# Binder variants against an HTH cro/C1-type domain-containing protein

The target is an HTH cro/C1-type domain-containing protein.

Target sequence: MSDLDLLTQSLARNVKRWRNDRGFTLDALAARAGVSRGMLIQIEQARTNPSIGTVVKIGDALGVSITTLLDYEQGPQVRIVPADQAVRLWSTEAGSFNRLLAGTEAPGPLEMWDWRLMPGDASPSDPHPTGTVELVHVLAGELTLTVDGVKHRIPAGASASFEADTPHTYGNEGGEPMEMVMAVSVPPVR

Starting binder sequence: MATPEEKVRTVLRLLRKLARALSYDQKLARQYENAIRERLKQLTPEAAKILGEVMEEIVWRAQQ

This is the structural model for those sequences.
């Protein structure tokens, strides 16, 4: 199945699912979204790729984001993220990096990351949303974790948790590469 | 090797992360935008166009 077919089928399933969840008929949703009934039928049957503007109108009428309308929510209970789909968000020329490995979205994001920090590298972070918690487990080397200006040295095999809604920095003041796994829990937005 | 489904899911995940980051961390949001642009290169032109337009809409709404 092509990537375009996947998007078309996901939109079809999600529009029908959320329309039913809201208790709308095809006519009611079409009127509310300002789209024709015929267009809505074509969308729910996966027979068209509507413009982004049409998708926005339908999402606004349903109270559902565009990414939710396009997301593949149905399928196996186990979702595997292959190694080549882990995403590096930050790296240095010295060889430091982080990677987003996997995560969930509801009721709020729960994310798993890994990190490598070469000696002398650091990754400062602005505070995350109120109530964000981070857990770390150091696999190799030593992590220098700075939270609100206070340094904590965490050796291999050790773990820590902290409230990440304050300024914090992951660093390596040691002489060896540091490797760790990290979990981030972000509370739901009201 | 990632399947077409896995590649699309990666971009959708990044788009959600971008949407959330735009409310509190513009540096992180730029990192997600860059990651999305790189991943769009792995998709067909048609899918990349659709998901690129979704990214533009997300950014536009955050500025309103």
């Amino acid at each position: 199945m092509s990537d375009l077919d996947l998007l078309t089928q996901s939109l079809a399933r999600n529009v029908k699912r959320w329309r039913n969840d809201r208790g709308f008929t095809l006519d009611a949703l079409a009127a509310r979204a300002g789209v024709s009934r015929g267009m809505l039928i074509q969308i729910e049957q996966a027979r068209t790729n509507p413009s982004i503007g049409t998708v926005v109108k339908i999402g606004d009428a349903l109270g559902v984001s565009i990414t939710t309308l396009l997301d593949y929510e149905q399928g196996p209970q186990v979702r595997i993220v292959p190694a080549d789909q882990a995403v590096r968000l930050w790296s240095t020329e010295a060889g430091s990096f982080n990677r987003l490995l996997a995560g969930t979205e509801a009721p709020g994001p729960l994310e798993m990351w890994d990190w490598r920090l070469m000696p002398g590298d650091a990754s400062p972070s602005d505070p995350h949303p109120t109530g964000t918690v981070e857990l770390v487990h150091v696999l190799a080397g030593e992590l220098t974790l700075t939270v609100d200006g206070v340094k904590h040295r965490i050796p291999a095999g050790a773990s820590a948790s902290f409230e990440a809604d304050t300024p914090h920095t992951y660093g390596n003041e040691g002489g060896e590469p540091m490797e760790m796994v990290m979990a981030v829990s972000v509370p739901p937005v009201r | 090797m990632a399947t077409p489904e896995e590649k699309v899911r990666t971009v959708l995940r990044l788009l959600r992360k971008l949407a959330r980051a735009l409310s509190y961390d513009q540096k992180l949001a730029r990192q997600y935008e860059n990651a999305i642009r790189e991943r769009l290169k792995q998709l067909t032109p048609e899918a990349a166009k659709i998901l690129g337009e979704v990214m533009e809409e997300i950014v536009w709404r955050a500025q309103q």

All structures and binding outcomes here come from computation, not experiment.

## Val8 to Ile, Arg16 to Lys, Gln31 to Arg

The predicted annotation for these three binder swaps is affinity-neutral. In helix 1, the larger Ile8 reaches target Leu6, while Lys16 keeps the salt bridge to target Asp71 but loses arginine's hydrogen bonds to Thr67 and Thr68. In helix 2, Arg31 gains a salt bridge to target Asp126. Gains and losses may cancel, and the starting design remains the current lead.

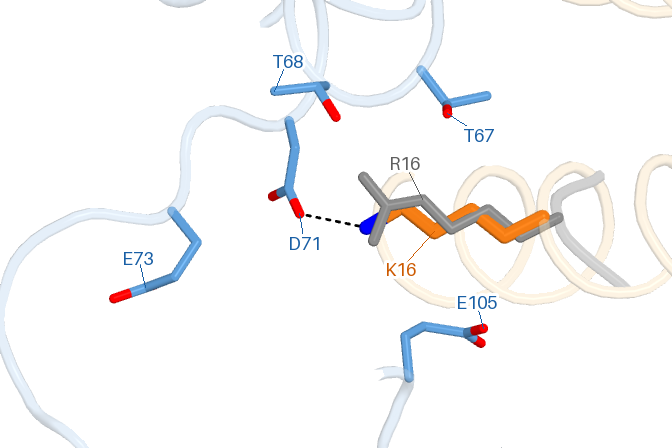
Binder Arg16 to Lys near target Thr67, Thr68, Asp71 and Glu105, with the old side chain gray, the new one orange and target residues blue. In every panel, a dashed line is a polar contact in that particular model; the description keeps to bonds found in a majority of the models.

## Arg16 to Tyr, Arg20 to Thr, Tyr32 to Val

With these swaps, predicted binding holds. Tyr16 replaces the salt bridge to target Asp71 with a hydrogen bond. Further along helix 1, Thr20 loses a hydrogen bond to the target's Pro187 backbone but lies against Glu105, Ala106 and Pro109. Val32 still meets target Leu89 from helix 2. The substitute contacts appear adequate, but the current lead is unchanged.

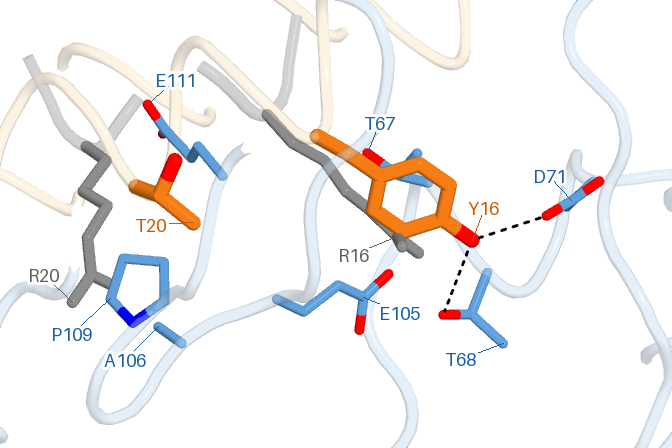
Binder Arg16 to Tyr and Arg20 to Thr near target Thr68, Asp71, Glu105 and Pro109.

## Ala47 to Glu, Ile50 to Met

Judged against the current lead, this mutant's modelled hold on the target is looser. In helix 3, Ala47 rests against target Asp3 and Ile50 against target Leu7. Neither replacement keeps a stable contact, the binder shifts, and its Pro4 and Val8 lose the same target helix. A larger, acidic side chain beside target Asp3 is a plausible cause, although Met50 may contribute. Both swaps are dropped.

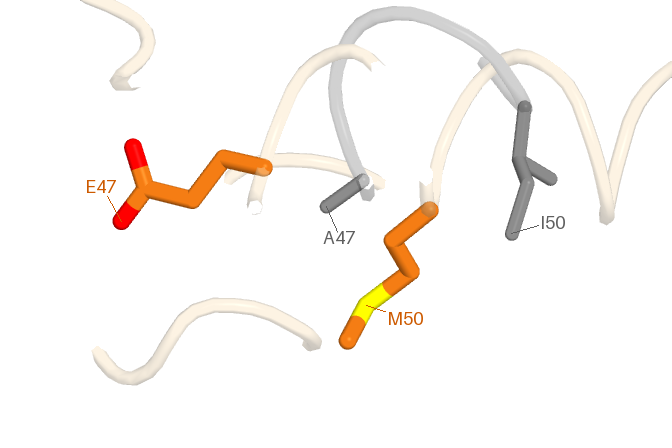
Binder Ala47 to Glu and Ile50 to Met, with the old binder superposed on the new pose.

## Arg39 to Asn, Glu57 to Arg

This pair is annotated as affinity-neutral in the predictions. Shortening Arg39 in helix 2 removes hydrogen bonds to target Gln85 and the backbone of Asp84 and Ala86, though binder Gln42 now bonds to Gln85, perhaps compensating. In helix 3, position 57 contacts target Val56 and Ile66 with either charge. The current lead stays.

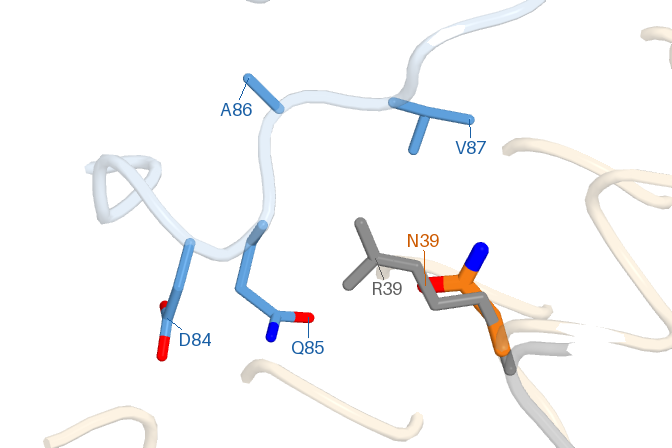
Binder Arg39 to Asn near target Asp84, Gln85, Ala86 and Val87.

## Arg9 to Gln, Glu57 to Trp

Binding is predicted to improve with these two swaps. Arg9, in helix 1, sits near the similarly charged target Arg79, whereas neutral Gln9 hydrogen-bonds to target Asp71 and touches Tyr72. Trp57 lays a nonpolar ring against target Ile52 and Val56, while binder Arg61 loses its salt bridge to target Asp60. Relief of repulsion and hydrophobic burial could both contribute. This mutant becomes the current lead.

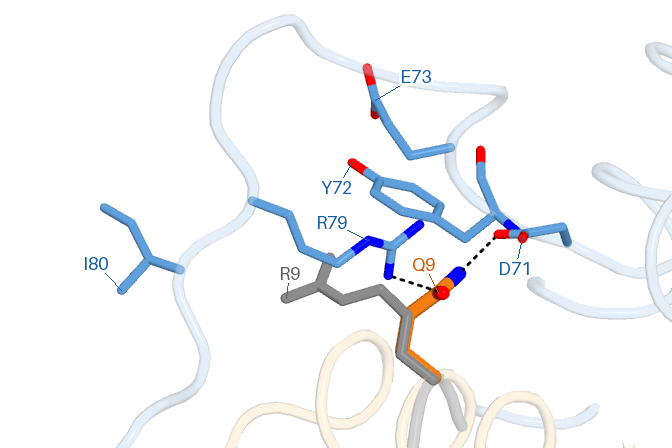
Binder Arg9 to Gln near target Asp71, Tyr72 and Arg79.

## Leu15 to Tyr, Gln31 to Leu, Thr44 to Ile

This mutant's computed hold is far looser than the current lead's. Thr44, in the loop before helix 3, hydrogen-bonds to target Asp3 through both backbone and side chain. Isoleucine has no hydroxyl and keeps only the backbone bond. Binder Val8 and Ile50 also lose contact with target Asp3 and Leu7, respectively. Tyr15 still meets target Thr67 and Leu31 settles against target Leu89, so the damage seems concentrated around Asp3, although no swap is isolated. None is kept.

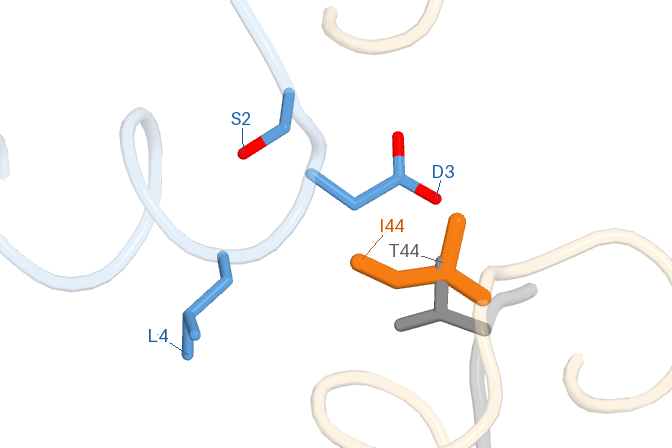
Binder Thr44 to Ile near target Ser2, Asp3 and Leu4.

## Leu15 to Phe, Arg16 to Lys, Tyr32 to Arg

The computed annotation for this combination is affinity-reducing. Phe15 preserves its helix 1 contact with target Thr67, but Lys16 loses that residue and moves its salt bridge from target Asp71 to Glu105. Charged Arg32 only grazes target Leu89, where tyrosine sits closely. Since Lys16 also appears in a neutral mutant, the other swaps or the changed background may matter. The current lead stands.

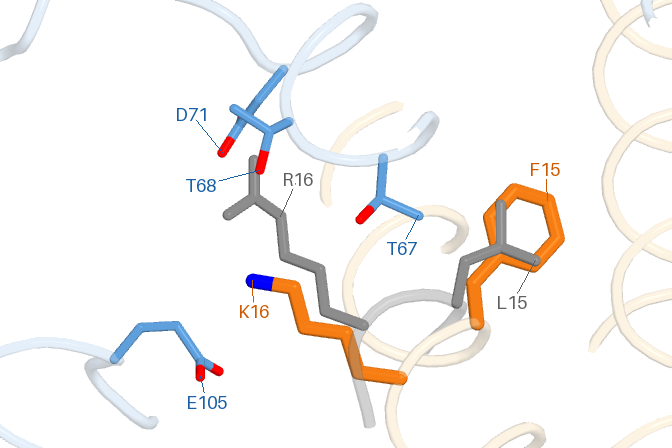
Binder Arg16 to Lys and Leu15 to Phe near target Thr67, Thr68, Asp71 and Glu105.

## Leu14 to Val, Leu43 to Ser, Arg61 to Phe

Predicted binding worsens with these swaps, which are discarded. Val14 still touches target Val87 from helix 1. Position 43, in a loop, and position 61, in helix 3, have little target contact before or after. Binder Gln9 loses target Tyr72, but the contacts do not clearly explain the decline.

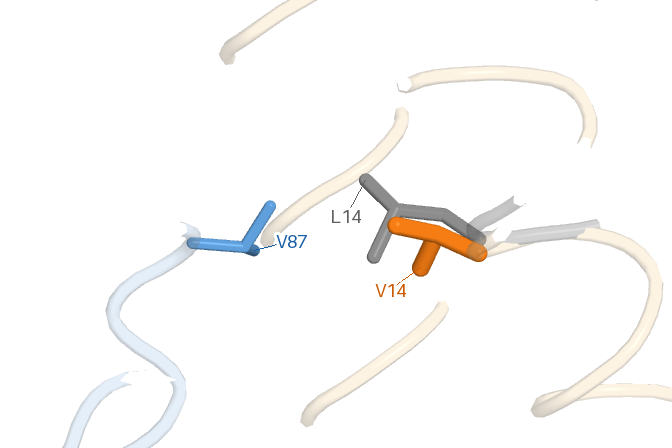
Binder Leu14 to Val near target Val87.

## Leu14 to Trp, Thr44 to Met

Relative to the current lead, this mutant is expected to hold the target more loosely. Trp14 remains against target Val87, but its neighbours Arg13 and Leu15 lose their contacts with target Gln85 and Thr67. Met44 touches target Asp3 without either of threonine's hydrogen bonds, and new bonds from binder Glu46 come with that acid lying near Asp3. Added bulk and lost polar anchoring may both count. Neither swap is retained.

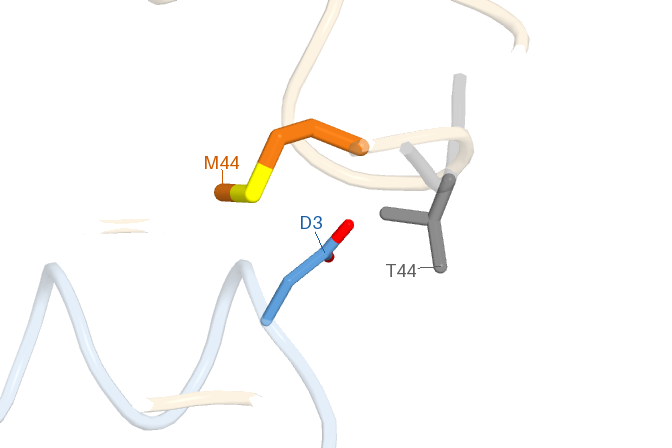
Binder Thr44 to Met near target Asp3, with the old binder superposed on the new pose.

## Met1 to Ser, Arg20 to Trp

The predictions annotate this pair as affinity-enhancing. Trp20 keeps arginine's contacts with target Pro109 and Val186 and adds Ala106, a nonpolar patch suited to a broad ring. Binder Arg16 also gains a salt bridge to target Glu105. The terminal residue only brushes target Asp84 in either form, so the visible changes cluster near position 20, though the swaps are not separated. Both enter the current lead.

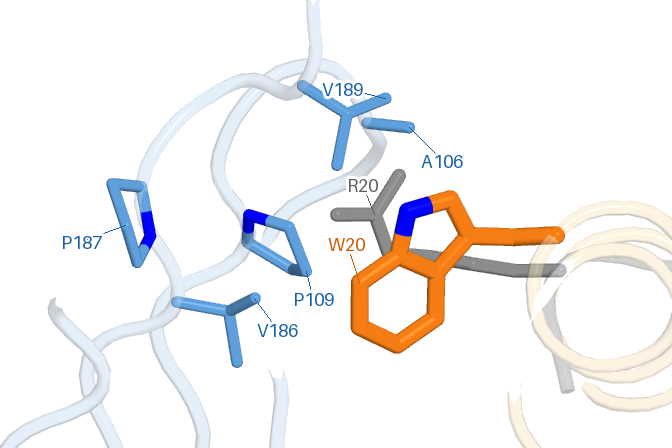
Binder Arg20 to Trp near target Ala106, Pro109 and Val186.

## Glu5 to Leu, Trp20 to Arg, Gln31 to Arg

With these three swaps, modelled binding improves. In helix 1, Leu5 keeps target Tyr72 but gives up Leu6. The restored Arg20 covers less nonpolar surface but forms a salt bridge to target Glu105, as does binder Lys17. Arg31 lies along target Leu89 and Trp90, which glutamine scarcely reaches, and pairs with Asp126. Better charge matching may explain the gain, although Arg31 also occurs in a neutral mutant. This combination becomes the current lead.

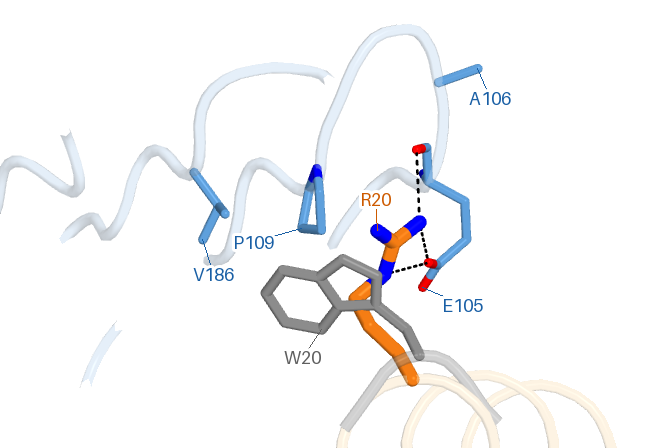
Binder Trp20 to Arg near target Glu105, Ala106, Pro109 and Val186.

## Glu6 to Ile, Arg20 to Leu

Against the current lead, this mutant's predicted hold is looser. Ile6, in helix 1, keeps target Pro82 and adds Gln85. Leu20 cannot form a salt bridge to target Glu105 and hardly reaches Pro109, and binder Lys17 loses its Glu105 bridge too. Leucine seems to offer neither arginine's charge nor the close contacts of tryptophan or threonine. The swaps are set aside.

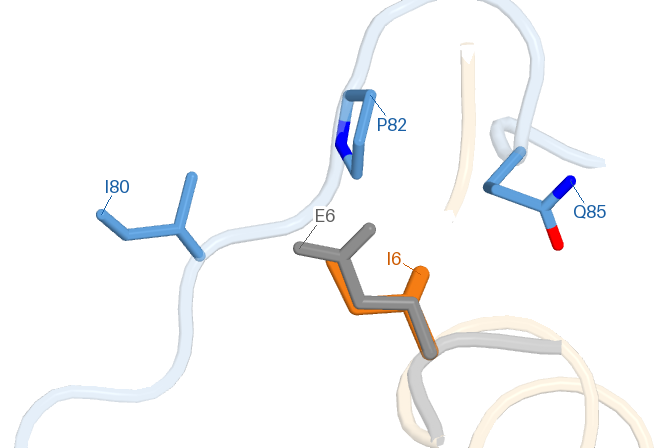
Binder Glu6 to Ile near target Ile80, Pro82 and Gln85.

## Arg16 to His, Ile58 to Arg

The predicted annotation for these swaps is affinity-reducing. Shorter and mostly uncharged, His16 trades the salt bridge to target Asp71 for a hydrogen bond and loses the bond to the Thr67 backbone. Arg58 gains a hydrogen bond to target Thr67 from helix 3, but binder Leu12 and Leu15 lose that residue. The new bond apparently fails to offset the losses, and the current lead is kept.

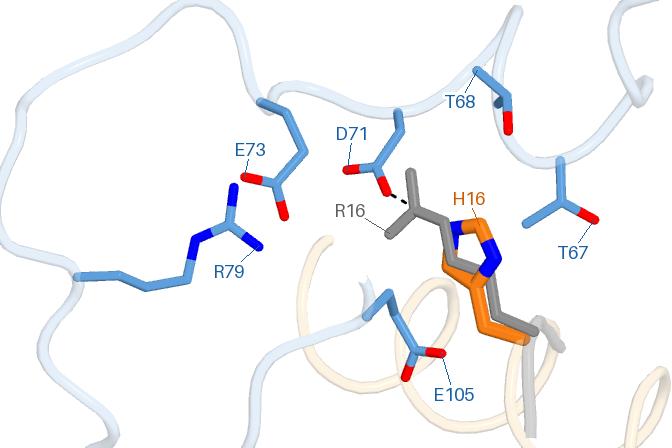
Binder Arg16 to His near target Thr67, Asp71, Arg79 and Glu105.

## Arg39 to Gln, Trp57 to Glu

Binding is computed to hold with this pair. Gln39 exchanges hydrogen bonds to the backbone of target Asp84 and Ala86 for contact with Val87. Glu57 keeps target Val56 but loses Ile66. This tolerance hints that Gln9 matters more than Trp57 in their shared gain, without proving it. The current lead does not change.

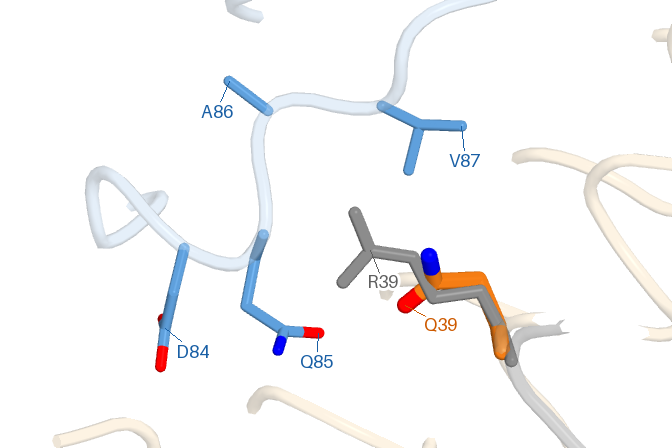
Binder Arg39 to Gln near target Asp84, Gln85, Ala86 and Val87.

## Arg16 to His, Ile50 to Leu

This mutant's modelled hold is looser than that of the current lead. Leu50 preserves the contact with target Leu7. His16 hydrogen-bonds to target Thr67 and Asp71, but the salt bridge is again absent, and binder Leu12 and Leu15 again lose Thr67. The same pattern with a different partner swap points toward histidine as the liability. Neither swap is carried forward.

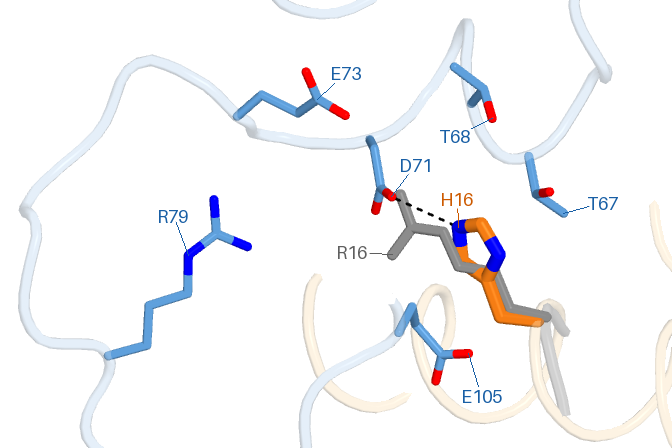
Binder Arg16 to His near target Thr67, Thr68, Asp71 and Glu105.

## The final design and what the target favors

The best design carries Met1 to Ser, Glu5 to Leu, Arg9 to Gln, Gln31 to Arg and Glu57 to Trp, and is predicted to bind far better than the start.

Final binder sequence: SATPLEKVQTVLRLLRKLARALSYDQKLARRYENAIRERLKQLTPEAAKILGEVMEWIVWRAQQ

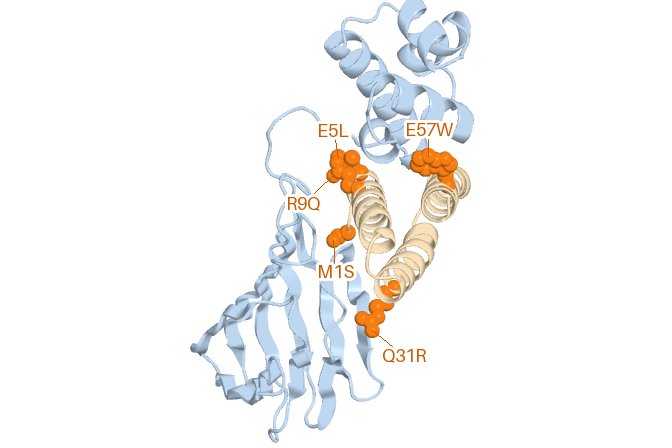
The final complex, with the target pale blue, the binder pale orange and side chains that differ from the start as orange spheres.

The predictions favor long, basic binder side chains facing the target's acids: Arg16 at Asp71, Lys17 at Glu105 and Glu111, Arg20 at Glu105, and Arg31 at Asp126. Position 20 also accepts tryptophan, which uses the adjacent nonpolar patch. Position 9, near target Arg79, appears better neutral and polar than positive.

They also favor keeping binder Thr44 and the small Ala47 at target Asp3, with aliphatic Val8, Ile50 and Leu51 around target Leu7. Binder Leu14 and Leu15 are best retained against target Val87 and Thr67, whereas positions 39 and 57 tolerate varied chemistry.

The predictions argue against histidine at binder position 16, leucine at 20, arginine at 32, nonpolar residues at 44 and glutamate at 47. Because every mutant combines swaps, each of these preferences remains an inference.